Side-chain swaps in an antibody Fv against arsenate reductase

The target is arsenate reductase from a Porticoccaceae bacterium. The site is a stretch of helix and the loop after it, where charged and polar residues surround a valine.

Target sequence: MTTIIYGINNCDSVQKAKRWLVENQIDFSFHDFRKDGLEHKLVLRWVGKIQWDLLLNRRGTTWRGIDQKIKNDIDGATIVNFLCDHPTVIKRPVLEHGDLLLVGFNEIDYMQLFK

Starting Fv: VH: EVQLQESGPSLVKPSQTLSLTCSVTGDSVSRRPWSWIRKFPGNKLEYMGYIRADGITYYHPSLKSRISITRDTSKNQHYLQLSSVTTEDTATYYCANLGLGYWGEGTLVTVSA VL: DIVLTQSPATLSVTPGDSVSLSCRASQSVDDFLHWYQQKSHESPRLLIKYASILESGIPSRFSGSGSGTDFTLSINSVETEDFGMYFCQQLSGRPLTFGGGTKLEIK

Co-folded model of the target and the binder:
């Protein structure tokens, strides 16, 4: 079963998640949005595993800089294109472990997933 | 505060099995990986292996035929067994969590006839 | 195995000197590198975690830097309590490995 962490390498929560996995001797791959890109197929896979609104970081500067009309038009049909156009709006990290997806770093959630 | 304490014999004869216990307080043995490390005369540190929270073990390849790491969650302990010891296994043995930098006090084990 | 090479093997200094200790990895370990101090008859004491994060309770004269393959532990104004052995340890790959150590001794 594969474990993949997605995000941006210099993000505090991404570093916390990577360090937690290392401390627990759990093998993983890291996918950096800036270095490795963000393909449509990948985001489509995520929204198949989790409600898409849970992926949105509405508190960041990227979100605040987006036109309110665009924000109002976000729905299940538009979300994949929206996230690919604005990858920094995605909550970080995204952890994919088999069929399961966790968003953000929470130690209790990680412990339960890897028990 | 997490505390680790090694216990077991200080003298073991060649060809016997070395058995050590690590008692963990302030944390659960089932919550994190727990490792064994030894320090040889001359200050060389050797990583021996671990047991993960889920019970999966890893052993250094040079020791894999002789080493076993197990645990007892009810006693909050984990254990090292090293079979067929020789005088070259004389070392100070530590239990540790290397991710967080927790180390026990260490116990000197001498292998001598 | 990821080999950690520490230099110098021995560093003789007078209290008050500032020093730097080197650890070089045979392949990238990202920032998954810890620095330990070990005095005679004591267990290793964590000083720096993840290359640059000072462990709670460690004096601020200790600092760490580097990533990838080249790492440095710095001690500004060495105190008499700082003499002893210093080890780096990587957590990036199995088996986990330690450097050979640097002995910090009084001149």
């Amino acid at each position: 079963m594969t474990t993949i962490i997605y995000g941006i390498n210099n993000c505090d929560s991404v570093q916390k998640a990577k360090r937690w996995l290392v401390e627990n001797q759990i093998d993983f791959s890291f996918h950096d949005f800036r270095k490795d890109g963000l393909e449509h197929k990948l985001v489509l896979r995520w929204v198949g595993k989790i409600q898409w609104d849970l992926l949105l970081n509405r508190r960041g500067t990227t979100w605040r800089g987006i036109d309110q009309k665009i924000k109002n038009d976000i729905d299940g049909a538009t979300i994949v294109n929206f996230l690919c156009d604005h990858p920094t709006v995605i909550k970080r990290p995204v952890l994919e472990h088999g069929d399961l997806l966790l968003v953000g770093f929470n130690e209790i959630d990680y412990m339960q997933l890897f028990k | 505060e997490v505390q680790l304490q090694e216990s077991g014999p200080s003298l073991v004869k060649p060809s016997q099995t070395l058995s050590l216990t690590c008692s963990v307080t302030g944390d659960s043995v089932s919550r994190r990986p727990w490792s064994w490390i030894r320090k040889f005369p001359g200050n060389k540190l050797e990583y021996m292996g671990y047991i993960r929270a889920d019970g999966i073990t890893y052993y250094h390849p040079s020791l894999k035929s002789r080493i076993s790491i197990t645990r007892d969650t009810s006693k909050n302990q984990h254990y090292l067994q090293l079979s067929s010891v020789t005088t070259e296994d004389t070392a100070t043995y530590y239990c540790a969590n290397l991710g967080l930098g927790y180390w026990g006090e260490g116990t000197l084990v001498t292998v001598s006839a | 195995d990821i080999v950690l090479t520490q230099s110098p093997a021995t560093l003789s200094v007078t209290p008050g000197d500032s020093v730097s200790l080197s650890c070089r990895a045979s392949q990238s370990v990202d920032d998954f590198l810890h620095w330990y101090q070990q005095k005679s008859h004591e267990s290793p004491r964590l000083l720096i975690k993840y290359a640059s994060i000072l462990e709670s309770g460690i004096p601020s004269r200790f600092s760490g830097s580097g990533s990838g393959t080249d790492f440095t532990l710095s001690i500004n104004s060495v105190e008499t309590e700082d003499f002893g052995m210093y080890f780096c340890q990587q957590l990036s790959g199995r088996p986990l490995t330690f450097g050979g150590g640097t002995k910090l001794e009084i001149k």

Numbering is sequential along each chain, and residues without a VH or VL label belong to the target. All structures and binding effects here are computed estimates that would need confirming by experiment.

At the start, VL faces the helix. VL Phe32 lies against Lys18 and Val22, VL Leu91 against Val22, and VL Tyr50 against Arg19 and Glu23, while VL Asp31 forms a salt bridge with Arg19. Toward the loop, VH Pro33, VH Tyr50 and VH Arg52 gather around Gln25, and VL Arg94 pairs with Asp27. Each step is compared with the parent sequence, meaning the best design so far.

The model suggests that the first swap, VL Leu91Glu, leaves affinity far lower than before. The leucine rests against Val22, whereas the variant cannot be placed reliably on the target. A charge probably pays heavily for losing its water beside a hydrocarbon side chain.

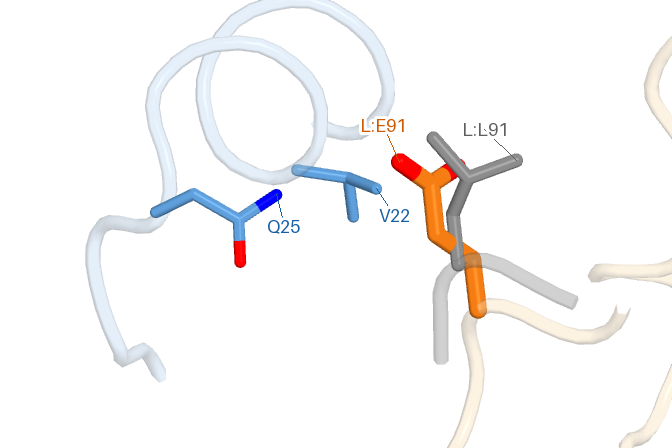
VL Leu91Glu overlaid on the parent pose near Val22 and Gln25, with the old side chain gray, the new one orange and target residues blue. Here and below, any dashes link polar atoms that lie close in one sampled model; a bond that most other predictions lack is treated as absent in the text.

With VH Pro33Val, predicted binding improves relative to the parent sequence. Proline contacts Glu23, Asn24 and Gln25, and valine keeps only Asn24 and Gln25, so the contacts do not explain the gain. Valine may suit the local backbone better. The swap is carried forward.

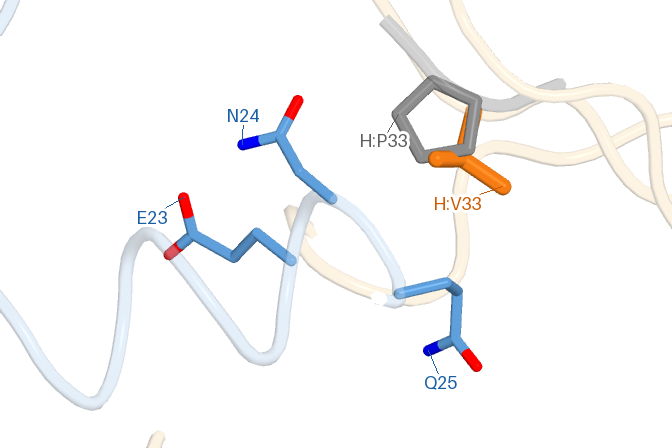
VH Pro33Val beside Glu23, Asn24 and Gln25.

According to the prediction, combining VH Asp54Gln, VL Phe32Trp and VL Arg94Lys makes the binder much worse at holding the target. In the parent, VH Asp54 grazes Phe114, VL Phe32 covers Lys18, Arg19 and Val22, and VL Arg94 pairs with Asp27. The variant has no dependable binding mode. A bulkier ring or lysine's shorter reach could be responsible, but the effects cannot be separated.

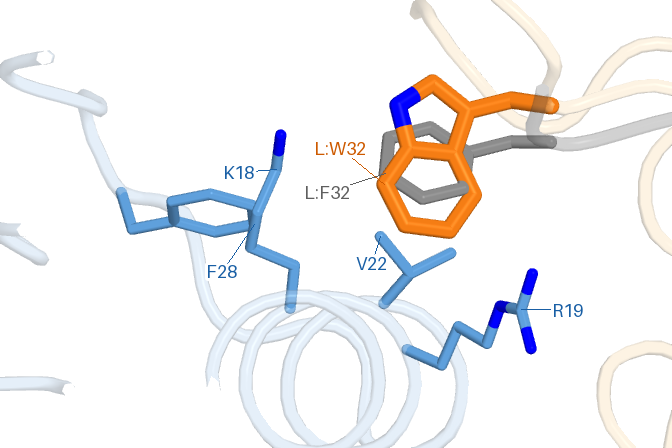
VL Phe32Trp with Lys18, Arg19, Val22 and Phe28.

The next step joins VH Asp54Asn, VL Tyr50Ser and VL Leu96Tyr, and the model puts affinity far lower. Its placement of the Fv is uncertain. Serine is probably too short to replace tyrosine's contact with Arg19 and hydrogen bond to Glu23. The other positions only brush Phe114 and Gln25 in the parent, though their swaps may contribute too.

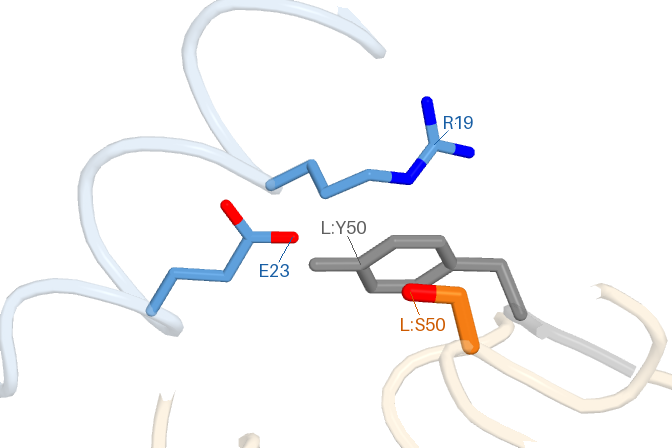
VL Tyr50Ser beside Arg19 and Glu23.

For VL Phe32Tyr, predicted binding stays about the same. Tyrosine keeps the contact with Val22 but gives up those with Lys18 and Arg19, hinting that a ring against the valine is what matters most here. The parent sequence keeps phenylalanine.

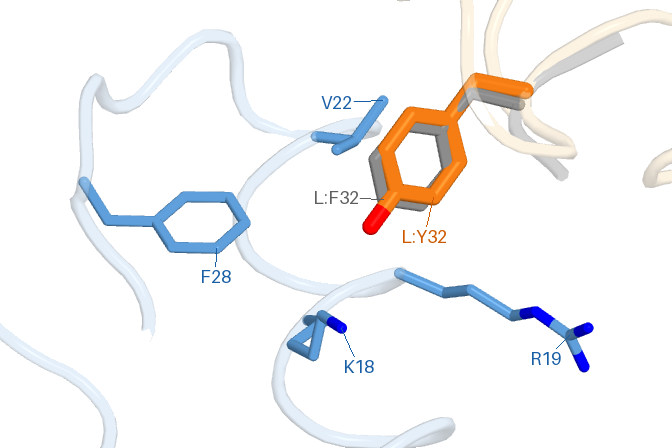
VL Phe32Tyr with Lys18, Arg19, Val22 and Phe28.

The prediction is that VL Leu91Gly makes the binder much worse at holding the target. Glycine removes the side chain that meets Val22, and no convincing complex emerges. It likely leaves a hollow and loosens the binder loop, so simply avoiding charge here is not enough.

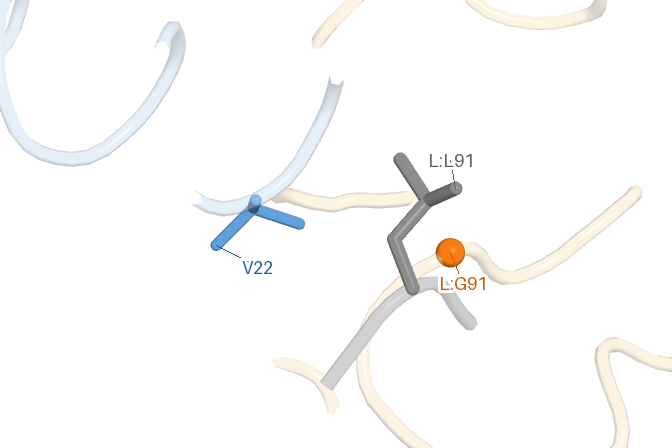
VL Leu91Gly next to Val22.

The model suggests that VL Phe32Asp leaves affinity far lower than before. An acid might look attractive near Lys18 and Arg19, but the variant finds no reliable position. Since tyrosine is tolerated, the likely problem is trading a broad ring for a small, charged group beside Val22.

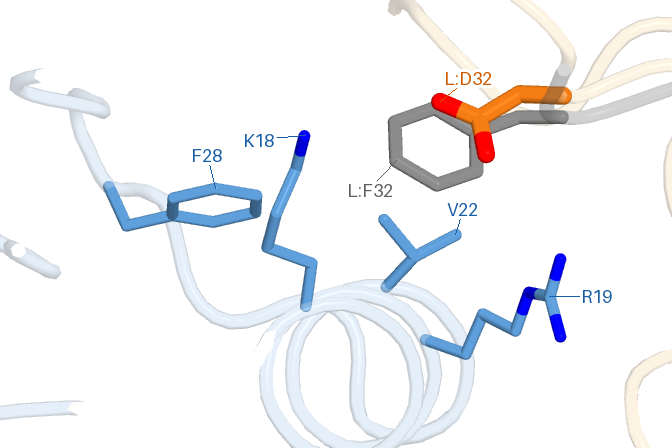
VL Phe32Asp overlaid on the parent pose, with Lys18, Arg19, Val22 and Phe28.

With VL Leu91Phe, predicted binding deteriorates, though less than with glutamate or glycine. Phenylalanine still touches Val22, so the contacts alone do not account for the loss. Taken together, these swaps suggest a nonpolar space that fits leucine better than a larger, flat ring.

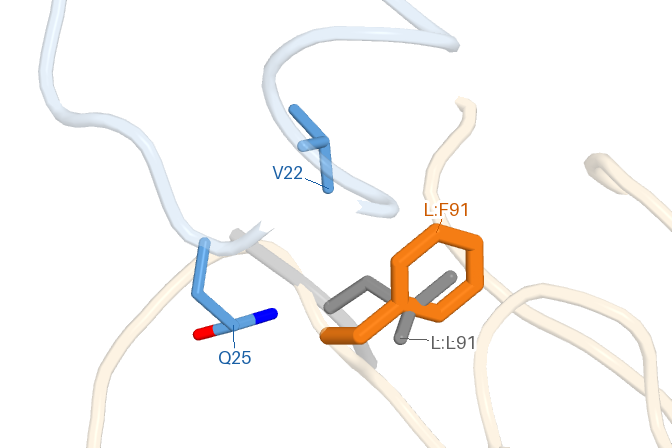
VL Leu91Phe near Val22 and Gln25.

According to the prediction, VL Tyr50Trp makes the binder better at holding the target. Tryptophan loses the hydrogen bond to Glu23, but still lies along Arg19 and Glu23 and now reaches Val22. Wider coverage of the helix plausibly outweighs a polar bond that water can replace. This swap joins VH Pro33Val in the parent sequence.

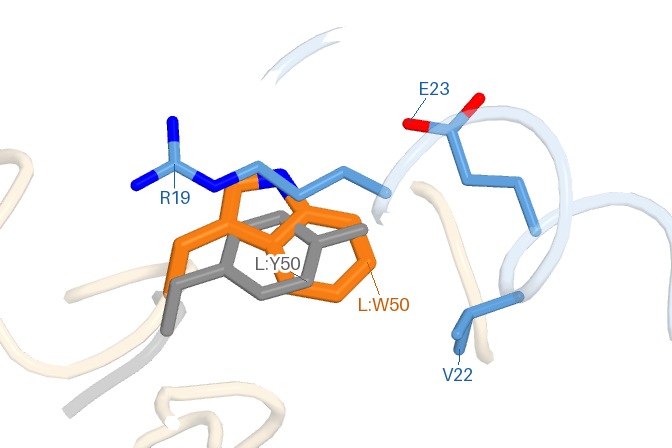
VL Tyr50Trp with Arg19, Val22 and Glu23.

The model suggests that VL Arg94Ala leaves affinity much lower. The salt bridge with Asp27 disappears, and alanine only skims Gln25. Because this swap comes alone, it is good evidence that the long, positive side chain helps anchor the Fv at the target's loop.

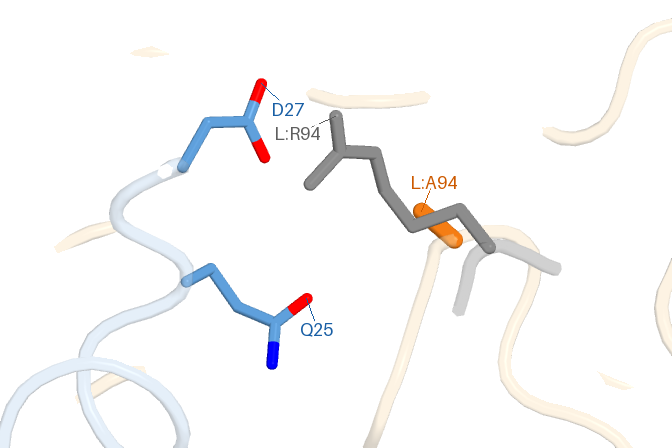
VL Arg94Ala near Gln25 and Asp27.

For VH Leu100Asp, VL Asp31Pro and VL Leu91Phe together, predicted binding deteriorates sharply. No trustworthy arrangement emerges. VH Leu100 lightly touches Glu23, which could repel an aspartate, and proline cannot reproduce the hydrogen bond to Gln15 or the salt bridge to Arg19 made by VL Asp31. VL Leu91Phe is already unfavorable alone, so several penalties may add up.

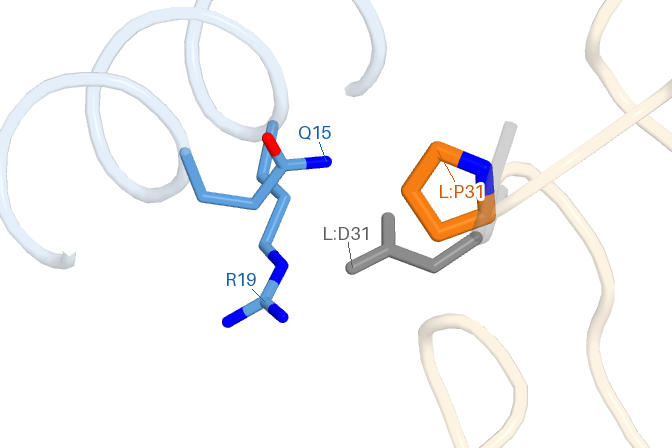
VL Asp31Pro overlaid on the parent pose, with Gln15 and Arg19.

By the prediction, VH Leu100Arg makes the binder about as good at holding the target as before. Arginine turns a faint contact with Glu23 into close packing and a salt bridge. Nearby, VH Tyr50 gains a hydrogen bond to Gln25 and VH Leu98 meets Glu23 and Gln25, while VH Val33 loses Gln25. The cost of dehydrating and ordering arginine may cancel the gains, and the leucine stays.

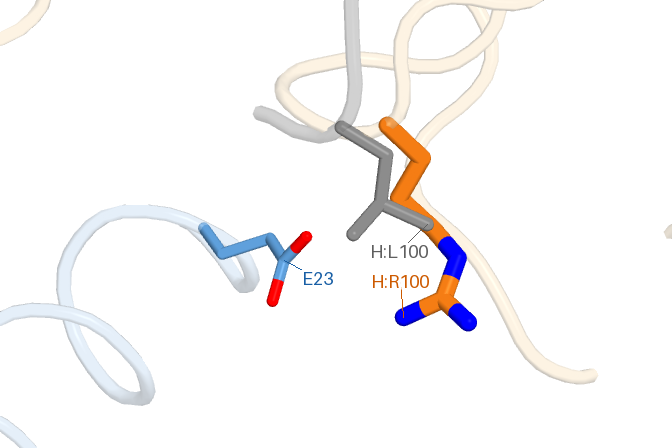
VH Leu100Arg beside Glu23.

The model suggests that VH Tyr50Gln, VL Asp31Ser and VL Ser92Gly together leave affinity higher than before. Glutamine keeps tyrosine's contact with Gln25 and adds a hydrogen bond, as amides readily do with each other. VL Ser31 gives up the contacts with Gln15 and Arg19, and VL position 92 has no lasting target contact before or after. Elsewhere, VH Leu100 settles against Glu23 and VL Arg94 gains a hydrogen bond to Gln25. Better bonding around Gln25 is a plausible cause, but no swap is isolated. All three are carried forward.

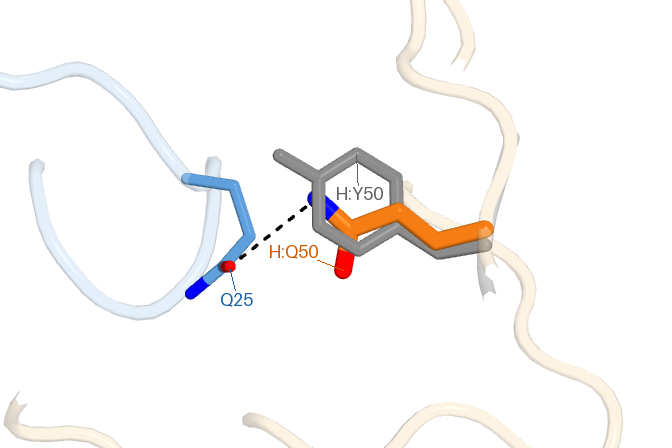
VH Tyr50Gln beside Gln25.

With VH Gln50Tyr, VL Asp30Ser and VL Trp50Tyr, predicted binding falls far below that of the parent sequence. VH Tyr50 touches Gln25 without the hydrogen bond, VL Ser30 lacks aspartate's salt bridge to Lys18, and VL Tyr50 regains its bond to Glu23 but loses Val22. The Fv also shifts, and VH Leu100 loses its packing with Glu23. The result fits the earlier preferences, although the share due to VL Asp30Ser is unknown.

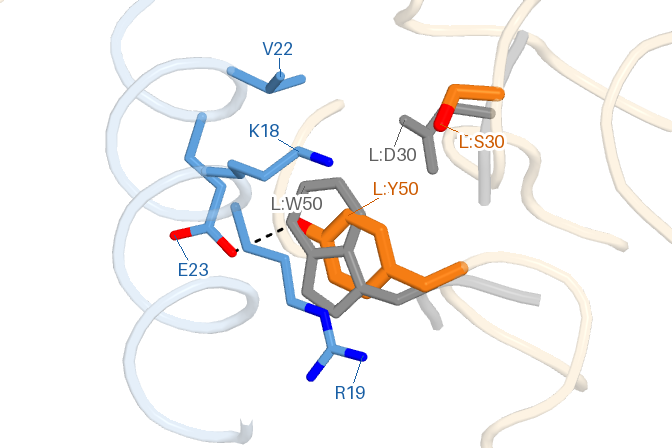
VL Trp50Tyr and VL Asp30Ser with Lys18, Arg19, Val22 and Glu23.

According to the prediction, VH Val33Asn, VH Arg52Pro and VL Phe32Met make the binder much worse at holding the target. In the parent, VH Val33 meets Asn24 and Gln25, VH Arg52 hydrogen-bonds to the Gln25 backbone, and VL Phe32 sits against Lys18, Val22 and Phe28. The variant's geometry is too uncertain to read. Proline cannot donate that bond and methionine lacks a rigid ring, but any of the swaps could contribute.

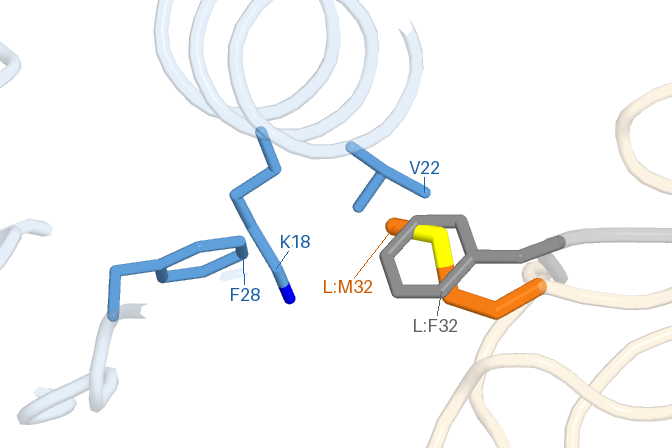
VL Phe32Met with Lys18, Val22 and Phe28.

Combining VH Arg52His, VL Trp50Tyr and VL Arg94Phe leaves modelled affinity far lower than before. Both arginines hydrogen-bond to the Gln25 backbone in the parent, and VL Arg94 also holds Asp27, whereas the variant yields no credible complex. Histidine's shorter reach, phenylalanine's lack of charge and the smaller ring at VL position 50 may all play a part.

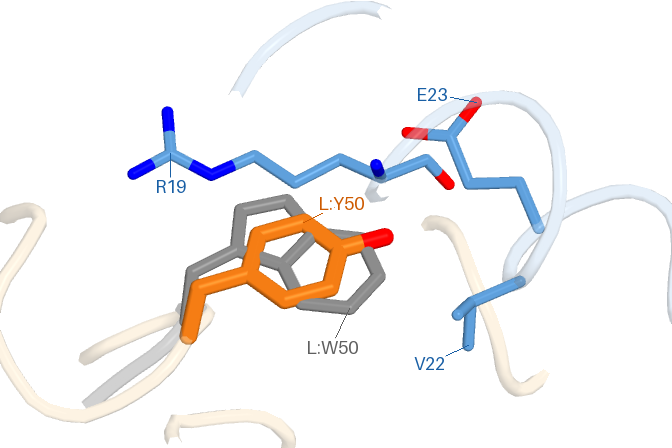
VL Trp50Tyr overlaid on the parent pose, with Arg19, Val22 and Glu23.

The best design overall carries VH Pro33Val, VH Tyr50Gln, VL Asp31Ser, VL Tyr50Trp and VL Ser92Gly. It is predicted to bind far better than the start, with a confidently modelled interface.

Final Fv: VH: EVQLQESGPSLVKPSQTLSLTCSVTGDSVSRRVWSWIRKFPGNKLEYMGQIRADGITYYHPSLKSRISITRDTSKNQHYLQLSSVTTEDTATYYCANLGLGYWGEGTLVTVSA VL: DIVLTQSPATLSVTPGDSVSLSCRASQSVDSFLHWYQQKSHESPRLLIKWASILESGIPSRFSGSGSGTDFTLSINSVETEDFGMYFCQQLGGRPLTFGGGTKLEIK

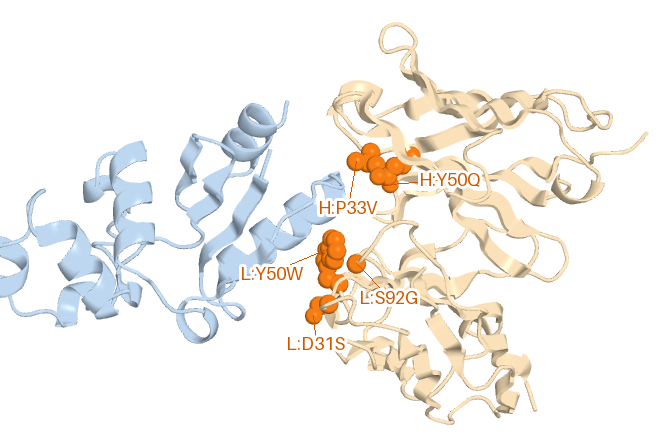
The final complex, with the target pale blue, the binder pale orange and side chains that differ from the start as orange spheres.

On the helix, the predictions favor well-fitted nonpolar side chains around Val22: tryptophan at VL 50, phenylalanine or tyrosine at VL 32, and leucine at VL 91. At the loop they favor valine at VH 33 beside Asn24 and Gln25, and arginine at VL 94 to pair with Asp27. Hydrogen bonds to Gln25 from VH Gln50 and VH Arg52, and the salt bridge from VL Asp30 to Lys18, also belong to the favored interface, though their support comes only from combined swaps.

The predictions argue against acids at VL 32 or VL 91, against glycine or a bulky ring at VL 91, and against trimming VL Arg94. Salt bridges need judging individually: the one to Asp27 appears important, the one to Arg19 can be lost in a design that improves, and adding one to Glu23 brings no clear predicted benefit.